Sequence changes in a minibinder against fungal Sm protein F

The target was fungal Sm protein F, a subunit of the Sm ring in spliceosomal ribonucleoproteins. Its site comprised the N-terminal loop and adjoining helix, a β-strand near the C-terminus with its neighboring residues, and the helical stretch following that strand.

Target sequence: MSFAPLNPRPMLQDLVSRTVLVRLKWGEVEYKGTLVSVDSYMNLQLSGTEEYIADKPTGSLGQVLIRCNNVLWVRGADEGKDADAAMTG

Starting 89-residue minibinder: SEDFEEQEFLISLEAFDRLVSRLLARGYKIVSQILVLEGIEGRPTFIYIFRNEDGDVVVLVVYIPKDDPDRVKVIAYESGGLDLEKFIQ

The two are predicted to dock like this:
């Protein structure tokens, strides 16, 4: 019965190899890229990474290591289309 | 839209699994999952957005309280007139 994980690492592991969006705690910074790995401290390695600041694209970074203590939230990049329509009314 | 009914539950892990399973059985699918690493009460907080083919939406905001590790706090928002308390039984 793991359709909705309640632990961070299993949920993050399900996103490995998928495109994710990562929001940082500061700076209105988001990274969009392929989640390559999640380590035991939940640090995130992304590839093909695009940076957005205040919702504006600011550059391509390639491979990026994001320390977990800087992360506000993580989601799959394609998961929001139908949910956004339902929530934003 | 702001037309969601809010409900709160403090339930067992097994009851949370029943809630999810029963939503799936009624034709809801998880269309988004978001992990907030330092969310409510500083706990990892999960946002699960469910939608059925009729466009009804359920949003579950969930976390495990630090002082009650065998329980799940669920803040539920729903648009379809469901009695989610009955899904937990």
């Amino acid at each position: 019965m793991s359709f909705a994980p309640l632990n961070p690492r299993p949920m993050l592991q399900d996103l490995v190899s998928r495109t994710v969006l990562v929001r940082l705690k500061w700076g209105e910074v988001e990274y969009k890229g392929t989640l390559v790995s999640v380590d035991s401290y939940m640090n995130l390695q992304l590839s093909g990474t695009e940076e957005y600041i205040a919702d504006k694209p600011t550059g391509s970074l390639g491979q990026v290591l994001i320390r977990c203590n800087n992360v506000l939230w993580v989601r799959g990049a394609d998961e929001g289309k139908d949910a956004d329509a339902a929530m934003t009314g | 839209s702001e037309d969601f009914e809010e409900q709160e539950f403090l339930i067992s892990l097994e009851a949370f699994d029943r809630l999810v399973s029963r939503l799936l059985a009624r034709g809801y699918k998880i269309v988004s999952q978001i992990l907030v690493l330092e969310g409510i009460e500083g706990r990892p907080t999960f946002i699960y957005i469910f939608r059925n083919e009729d466009g009804d939406v359920v949003v579950l905001v969930v976390y495990i309280p630090k002082d009650d590790p065998d329980r799940v706090k669920v803040i539920a928002y729903e648009s379809g007139g469901l009695d989610l308390e009955k899904f937990i039984q």

In the starting model, the binder's second strand paired with the target strand at Leu72 and Val74, while its first helix and sheet held target residues Phe3 to Pro8. All structures and effects on binding were computed, and none was tested by experiment. Every change refers to the binder, and each variant was compared with the parent sequence, the best design at that point.

1. In p.Leu13Val/Gln33Asn/Leu35Tyr, the original Leu13 had grazed target Leu6, and Gln33 had contacted target Met11 and Glu79. Leu35 had rested against target Pro8, Met11 and Leu12, its backbone paired with Val74. Predicted binding was weaker, and no reliable complex emerged. Tyrosine may have been too bulky and polar for the patch around position 35, although its effect was not isolated.

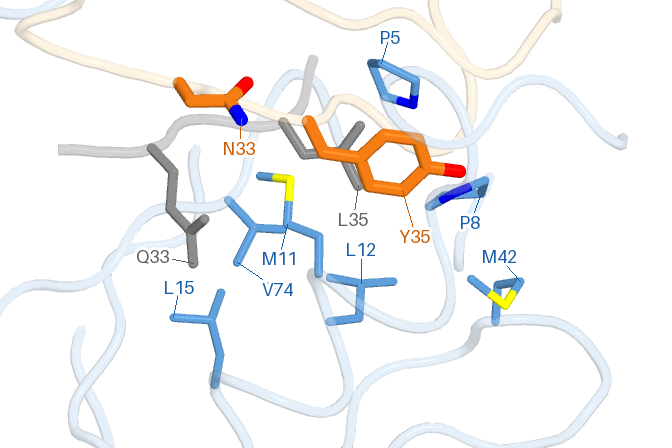
Changes p.Leu35Tyr/Gln33Asn, with old side chains in gray, new ones in orange, and target residues including Pro8, Met11 and Leu12 in blue. In every panel, a dashed line is a polar contact in that particular model; the discussion ignores those that don't recur across predictions.

2. Variant p.Leu24Phe/Leu35Ile/Val36Ile/Leu37His altered Leu35 and three other nonpolar contacts: Leu24 with target Phe3, Val36 with target Trp73, and Leu37 with target Met42 and Val71. It underperformed in silico and could not be placed with confidence. Branching near the backbone at 35 or a polar ring at 37 may have suited this hydrophobic surface poorly.

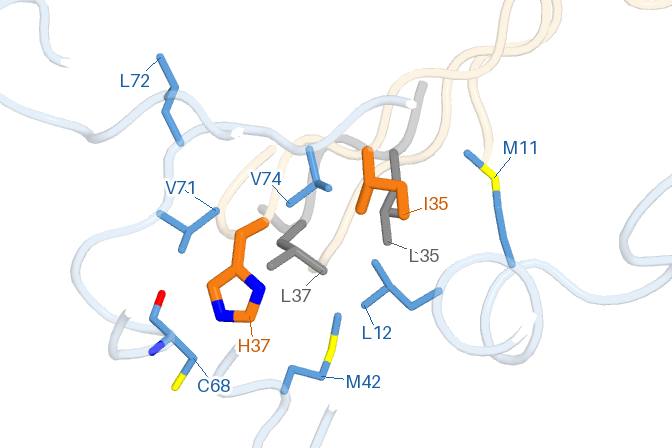
Changes p.Leu35Ile/Leu37His near target Leu12, Met42 and Val71.

3. Before p.Gln33Arg/Ile34Asp/Tyr48Trp/Val57Tyr, Gln33 lay against target Met11 and Ile34 against target Arg75. Tyr48 hydrogen-bonded to the backbone of target Pro5, and Val57 brushed target Ala86 and Met87. The variant was predicted to bind worse, with its position unresolved. Aspartate forms strands poorly, which may have outweighed any attraction to target Arg75.

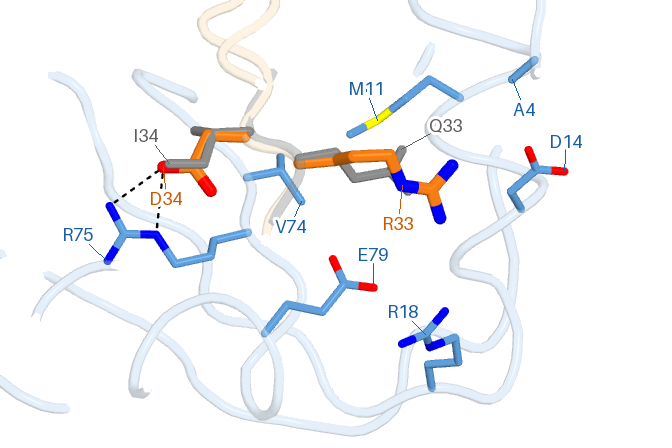
Changes p.Gln33Arg/Ile34Asp near target Met11, Arg75 and Glu79.

4. Variant p.Ser1Thr/Val31Lys/Ile34Val/Leu37Ile replaced Ser1, which had no stable partner, and residues touching target Ala83 (Val31), Arg75 (Ile34), and Met42 and Val71 (Leu37). Predicted binding was essentially unchanged, and the parent sequence was kept. Lys31 made no lasting contact, Val34 touched target Trp73 and Arg75, and Ile37 traded target Met42 for Cys68. Small gains and losses may have balanced.

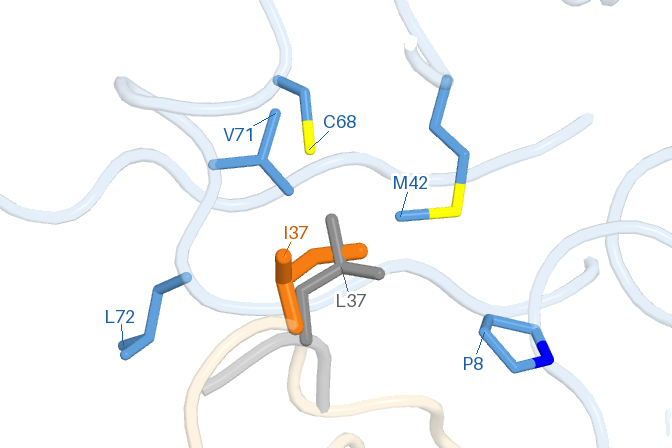
Change p.Leu37Ile beside target Met42, Cys68 and Val71.

5. The changes p.Phe16Tyr/Tyr48Leu both faced the target's N-terminal loop. Phe16, in the first helix, had touched target Ala4 and Leu6, while Tyr48, in the third strand, had contacted target Ala4 and hydrogen-bonded to the Pro5 backbone. The variant was predicted to bind more tightly and became the parent sequence. Tyr16 took over the hydrogen bond, and Leu48 retained contact with target Pro5. The helix may have offered a better position for the hydroxyl, but the two changes were not tested separately.

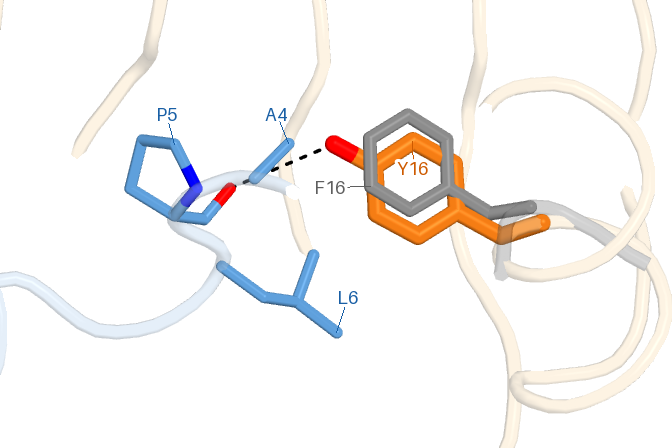
Change p.Phe16Tyr beside target Ala4, Pro5 and Leu6.

6. Variant p.Tyr16Phe/Ser32Asp/Leu48Phe/Lys86Pro removed that hydroxyl and also replaced Ser32, hydrogen-bonded to target Glu79, Leu48, against target Pro5, and Lys86, which lacked a steady partner. It was predicted to bind more weakly. Asp32 formed a salt bridge with target Arg75 and both phenylalanines touched target Leu6, but the bond to Pro5 disappeared, as did the contacts of binder Val20 and Leu24. A looser hold on the loop, or proline disturbing the binder's second helix, could have been responsible.

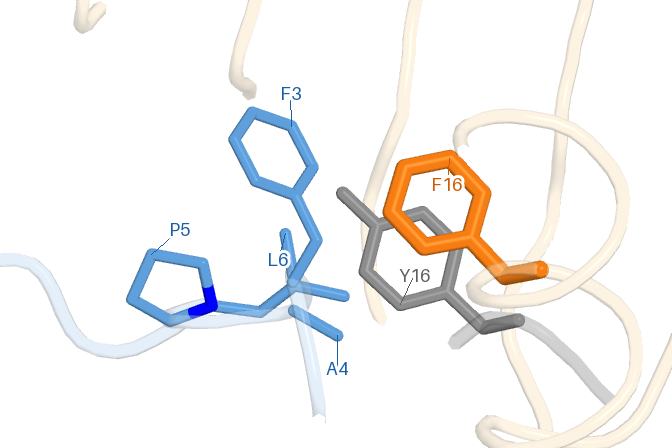
Change p.Tyr16Phe alongside target Phe3 to Leu6.

7. In p.Val31Ile/Ile34Phe/Pro44Leu, the original Val31 had skimmed target Glu79, Asp82 and Ala83, Ile34 had lain on target Trp73 and Arg75, and Pro44 had met target Pro8. Predicted binding was far weaker, without a dependable model of the complex. Crowding by the ring at 34 or loss of loop rigidity at 44 were possible causes.

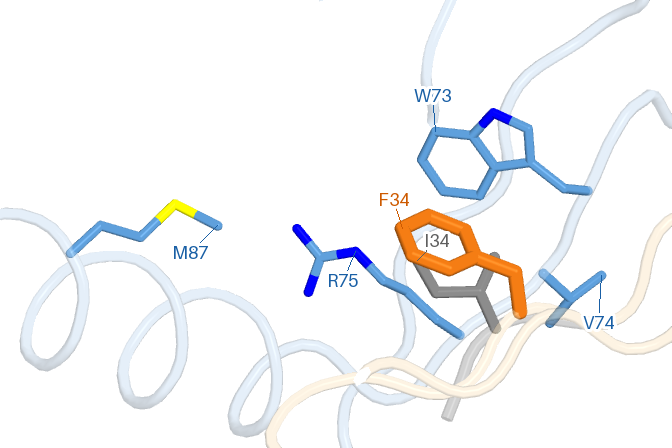
Change p.Ile34Phe near target Trp73 and Arg75.

8. Variant p.Ile34Val/Pro44Asn/Ile64Val altered the same contacts at 34 and 44, along with Ile64, a loop residue against target Leu6. It underperformed the parent sequence in silico. All three new residues kept their partners, so the contacts did not explain the result. Because valine at 34 had appeared in the neutral variant 4, the loop changes were the likelier cause.

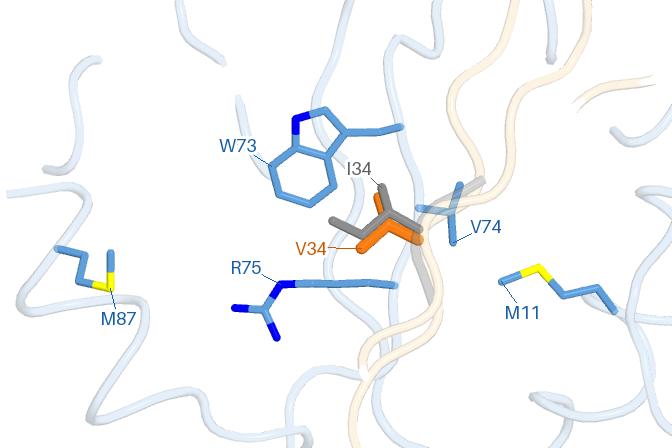
Change p.Ile34Val beside target Trp73, Val74 and Arg75.

9. Before p.Lys29Arg/Gln33Arg/Leu37Phe, Lys29 had no persistent contact, Gln33 touched target Pro5 and made a backbone hydrogen bond to Glu79, and Leu37 touched target Val71 while pairing with Leu72. Predicted binding was much stronger, and all three changes were carried forward. Phe37 kept the backbone pairing and reached target Met42, Cys68, Val71 and Val74. Arg33 kept only its backbone bond, Arg29 remained free, and binder Tyr16 lost its hydrogen bond. Fuller occupation of a hydrophobic pocket by Phe37 was a plausible explanation, though no variant isolated it.

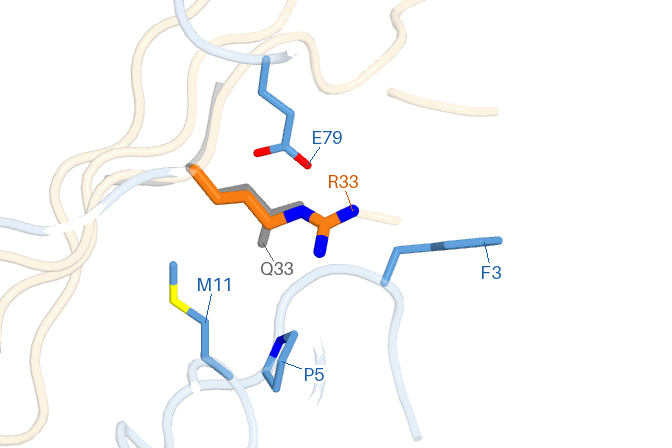
Change p.Gln33Arg near target Pro5, Met11 and Glu79.

10. Variant p.Glu2Asp/Ile30Trp/Phe37Met/Phe46Val replaced the pocket residue Phe37 and the third-strand Phe46, which had spanned target Leu6, Asn7, Pro8 and Met11. Ile30 had touched target Phe3, and Glu2 had no regular partner. It was predicted to bind far worse. Side-chain contacts shrank to target Val71 for Met37 and target Met11 for Val46, and Trp30 scarcely reached target Phe3. The smaller residues at 37 and 46 probably left nonpolar surface uncovered.

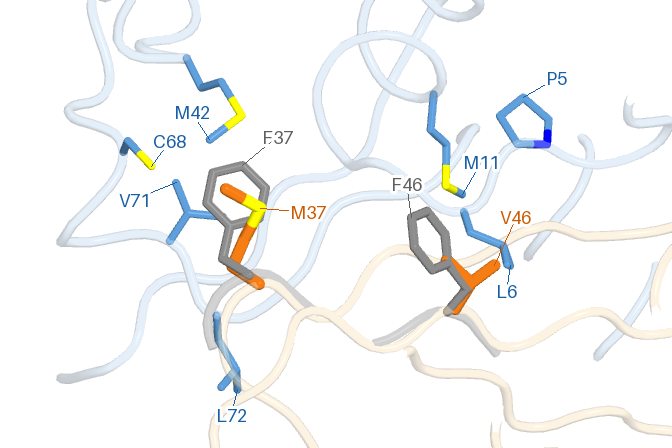
Changes p.Phe37Met/Phe46Val near target Leu6, Met11, Met42 and Val71.

11. In p.Asp17Glu/Val31Ile/Ser32Gln/Asp67Lys, neither aspartate had held a stable contact, whereas Val31 had touched target Asp82 and Ala83, and Ser32 target Glu79 and Ala83. The variant outperformed in silico and became the parent sequence. Ile31 kept the same partners, Gln32 added target Arg75, Glu17 grazed target Ala4, and binder Tyr16 regained its hydrogen bond. Longer side chains may have better bridged the gap to the target's C-terminal region.

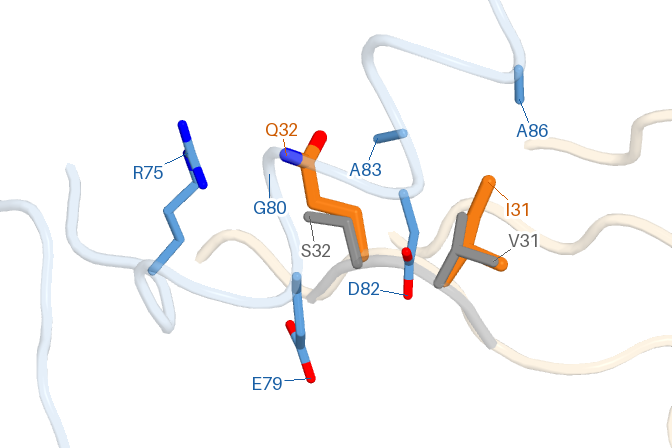
Changes p.Val31Ile/Ser32Gln beside target Arg75, Glu79, Asp82 and Ala83.

12. The changes p.Ile30Leu/Leu35Thr affected the second strand, where Ile30 had met target Phe3 and Leu35 had covered target Pro8, Met11 and Leu12. The variant was predicted to bind much more weakly, and its placement was uncertain. Threonine was probably too short and polar to fill the space left by leucine.

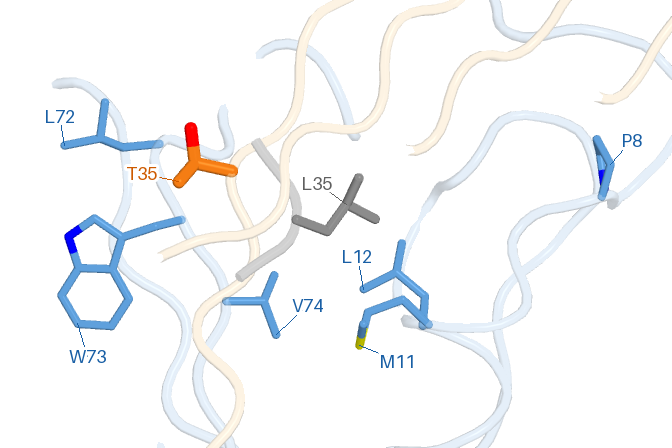
Change p.Leu35Thr near target Pro8, Met11, Leu12 and Val74.

13. Variant p.Tyr16Lys/Glu17Tyr/Leu24Ile/Leu48Tyr altered the surface holding the target's N-terminal loop. Tyr16 had covered target Ala4 to Leu6, Glu17 had brushed Ala4, and Leu24 and Leu48 had touched target Phe3 and Pro5, respectively. It underperformed by a wide margin in silico. The binder shifted, and although Tyr17 met target Phe3, Lys16 and Tyr48 made only glancing contacts and Ile24 had no steady one. Loss of the ring at 16 may have helped release the loop.

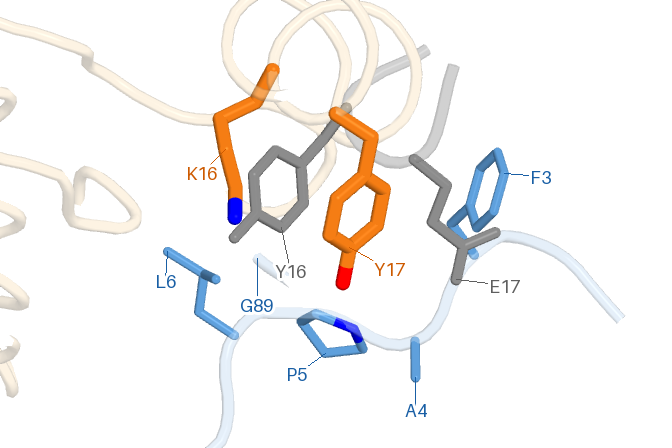
Changes p.Tyr16Lys/Glu17Tyr near target Phe3 to Leu6 and Gly89.

14. Before p.Tyr16Ala/Ile30Trp/Val36Trp/Pro44Met, Tyr16 held the same loop, Ile30 touched target Phe3, Val36 skimmed target Leu72 and Trp73, and Pro44 met target Pro8. Predicted binding was far weaker. Trp30 moved onto target Pro5, Trp36 lay against target Leu72 and Trp73, and Met44 added target Met42, but Ala16 hardly reached target Leu6. Added bulk elsewhere apparently could not replace the tyrosine and may itself have been costly.

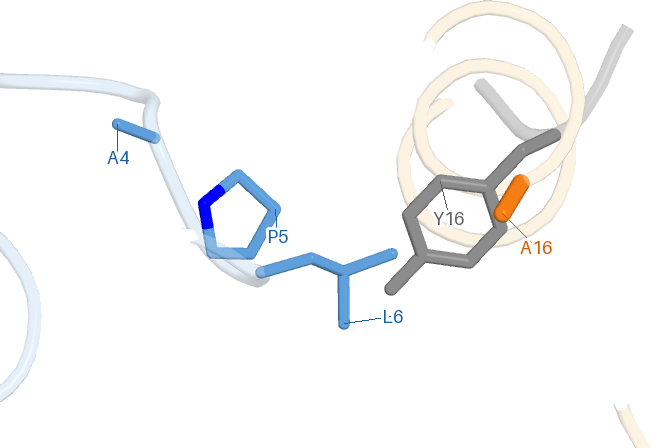
Change p.Tyr16Ala beside target Ala4, Pro5 and Leu6.

15. In p.Arg33Gln/Phe46His, the outgoing Arg33 had made a salt bridge and a backbone hydrogen bond with target Glu79, and Phe46 had covered target Pro5 to Pro8 and Met11. The variant was predicted to bind much worse. Gln33 made only faint contacts, while His46 hydrogen-bonded to the backbone of target Leu6 and lay against just Leu6 and Met11. Since earlier parent sequences had carried Gln33, the smaller, more polar ring at 46 was the likelier cause, though the lost salt bridge may have contributed.

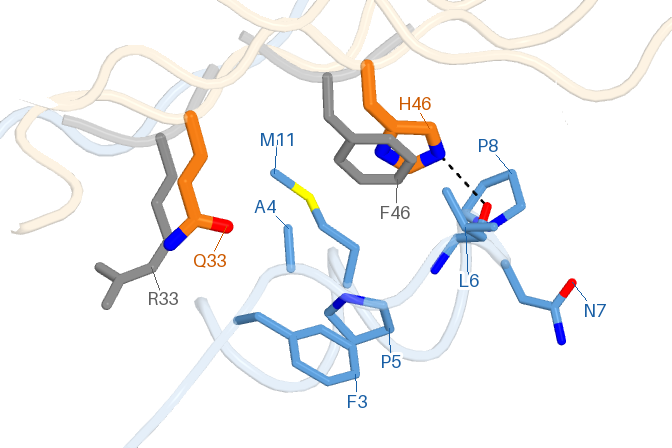
Changes p.Phe46His/Arg33Gln near target Pro5 to Pro8 and Met11.

16. Variant p.Leu24Ile/Leu35Met/Glu38Lys replaced Leu24, against target Phe3, Leu35, against target Pro8, Met11 and Leu12, and Glu38, salt-bridged to target Lys25. Predicted binding was much weaker. Ile24 and Met35 retained those partners, with Met35 also leaning on target Val74, but Lys38 had no lasting contact. Turning an attraction into a likely repulsion offered the simplest explanation, although a cost from the flexible methionine could not be excluded.

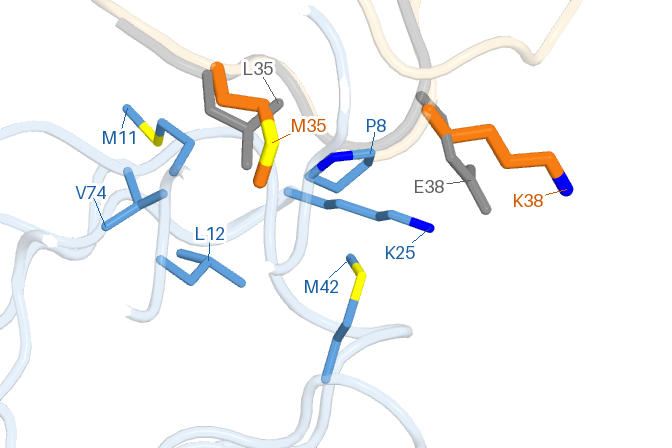
Changes p.Leu35Met/Glu38Lys near target Met11, Leu12, Lys25 and Val74.

The best design was variant 11, which accumulated the changes of variants 5, 9 and 11. It was predicted to bind far more tightly than the starting design, and its interface was modeled with confidence.

Final sequence: SEDFEEQEFLISLEAYERLVSRLLARGYRIIQRILVFEGIEGRPTFILIFRNEDGDVVVLVVYIPKKDPDRVKVIAYESGGLDLEKFIQ

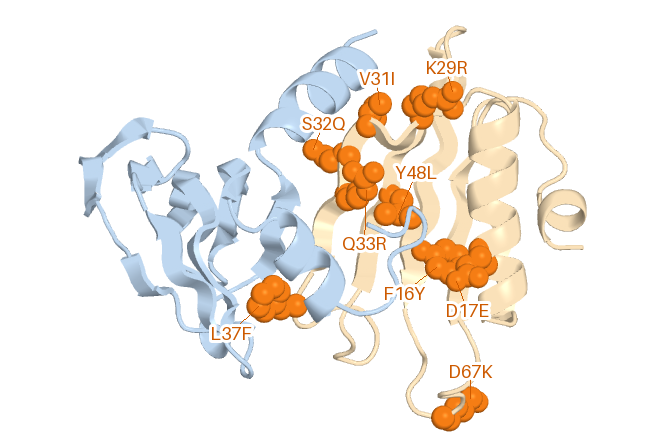
The final complex, with the target in pale blue, the binder in pale orange, and side chains differing from the start as orange spheres.

Overall, the predictions favored a binder whose backbone paired with target Leu72 and Val74, with Leu35 against target Pro8, Met11 and Leu12, and Phe37 in the pocket around target Met42, Cys68 and Val71. Along the target's N-terminal loop, they favored the aromatic binder residues Tyr16 and Phe46, supported by aliphatic side chains at 20, 24, 30 and 48. At the edges, the preferred design matched charges, with binder Glu38 opposite target Lys25 and binder Arg33 opposite target Glu79. Because changes came in groups, these individual preferences remained inferences. The predictions argued against replacing Leu35 or Pro44, removing the ring at 16, placing smaller or polar residues at 37 or 46, and introducing tryptophan at 30, aspartate or phenylalanine at 34, or a positive charge at 38.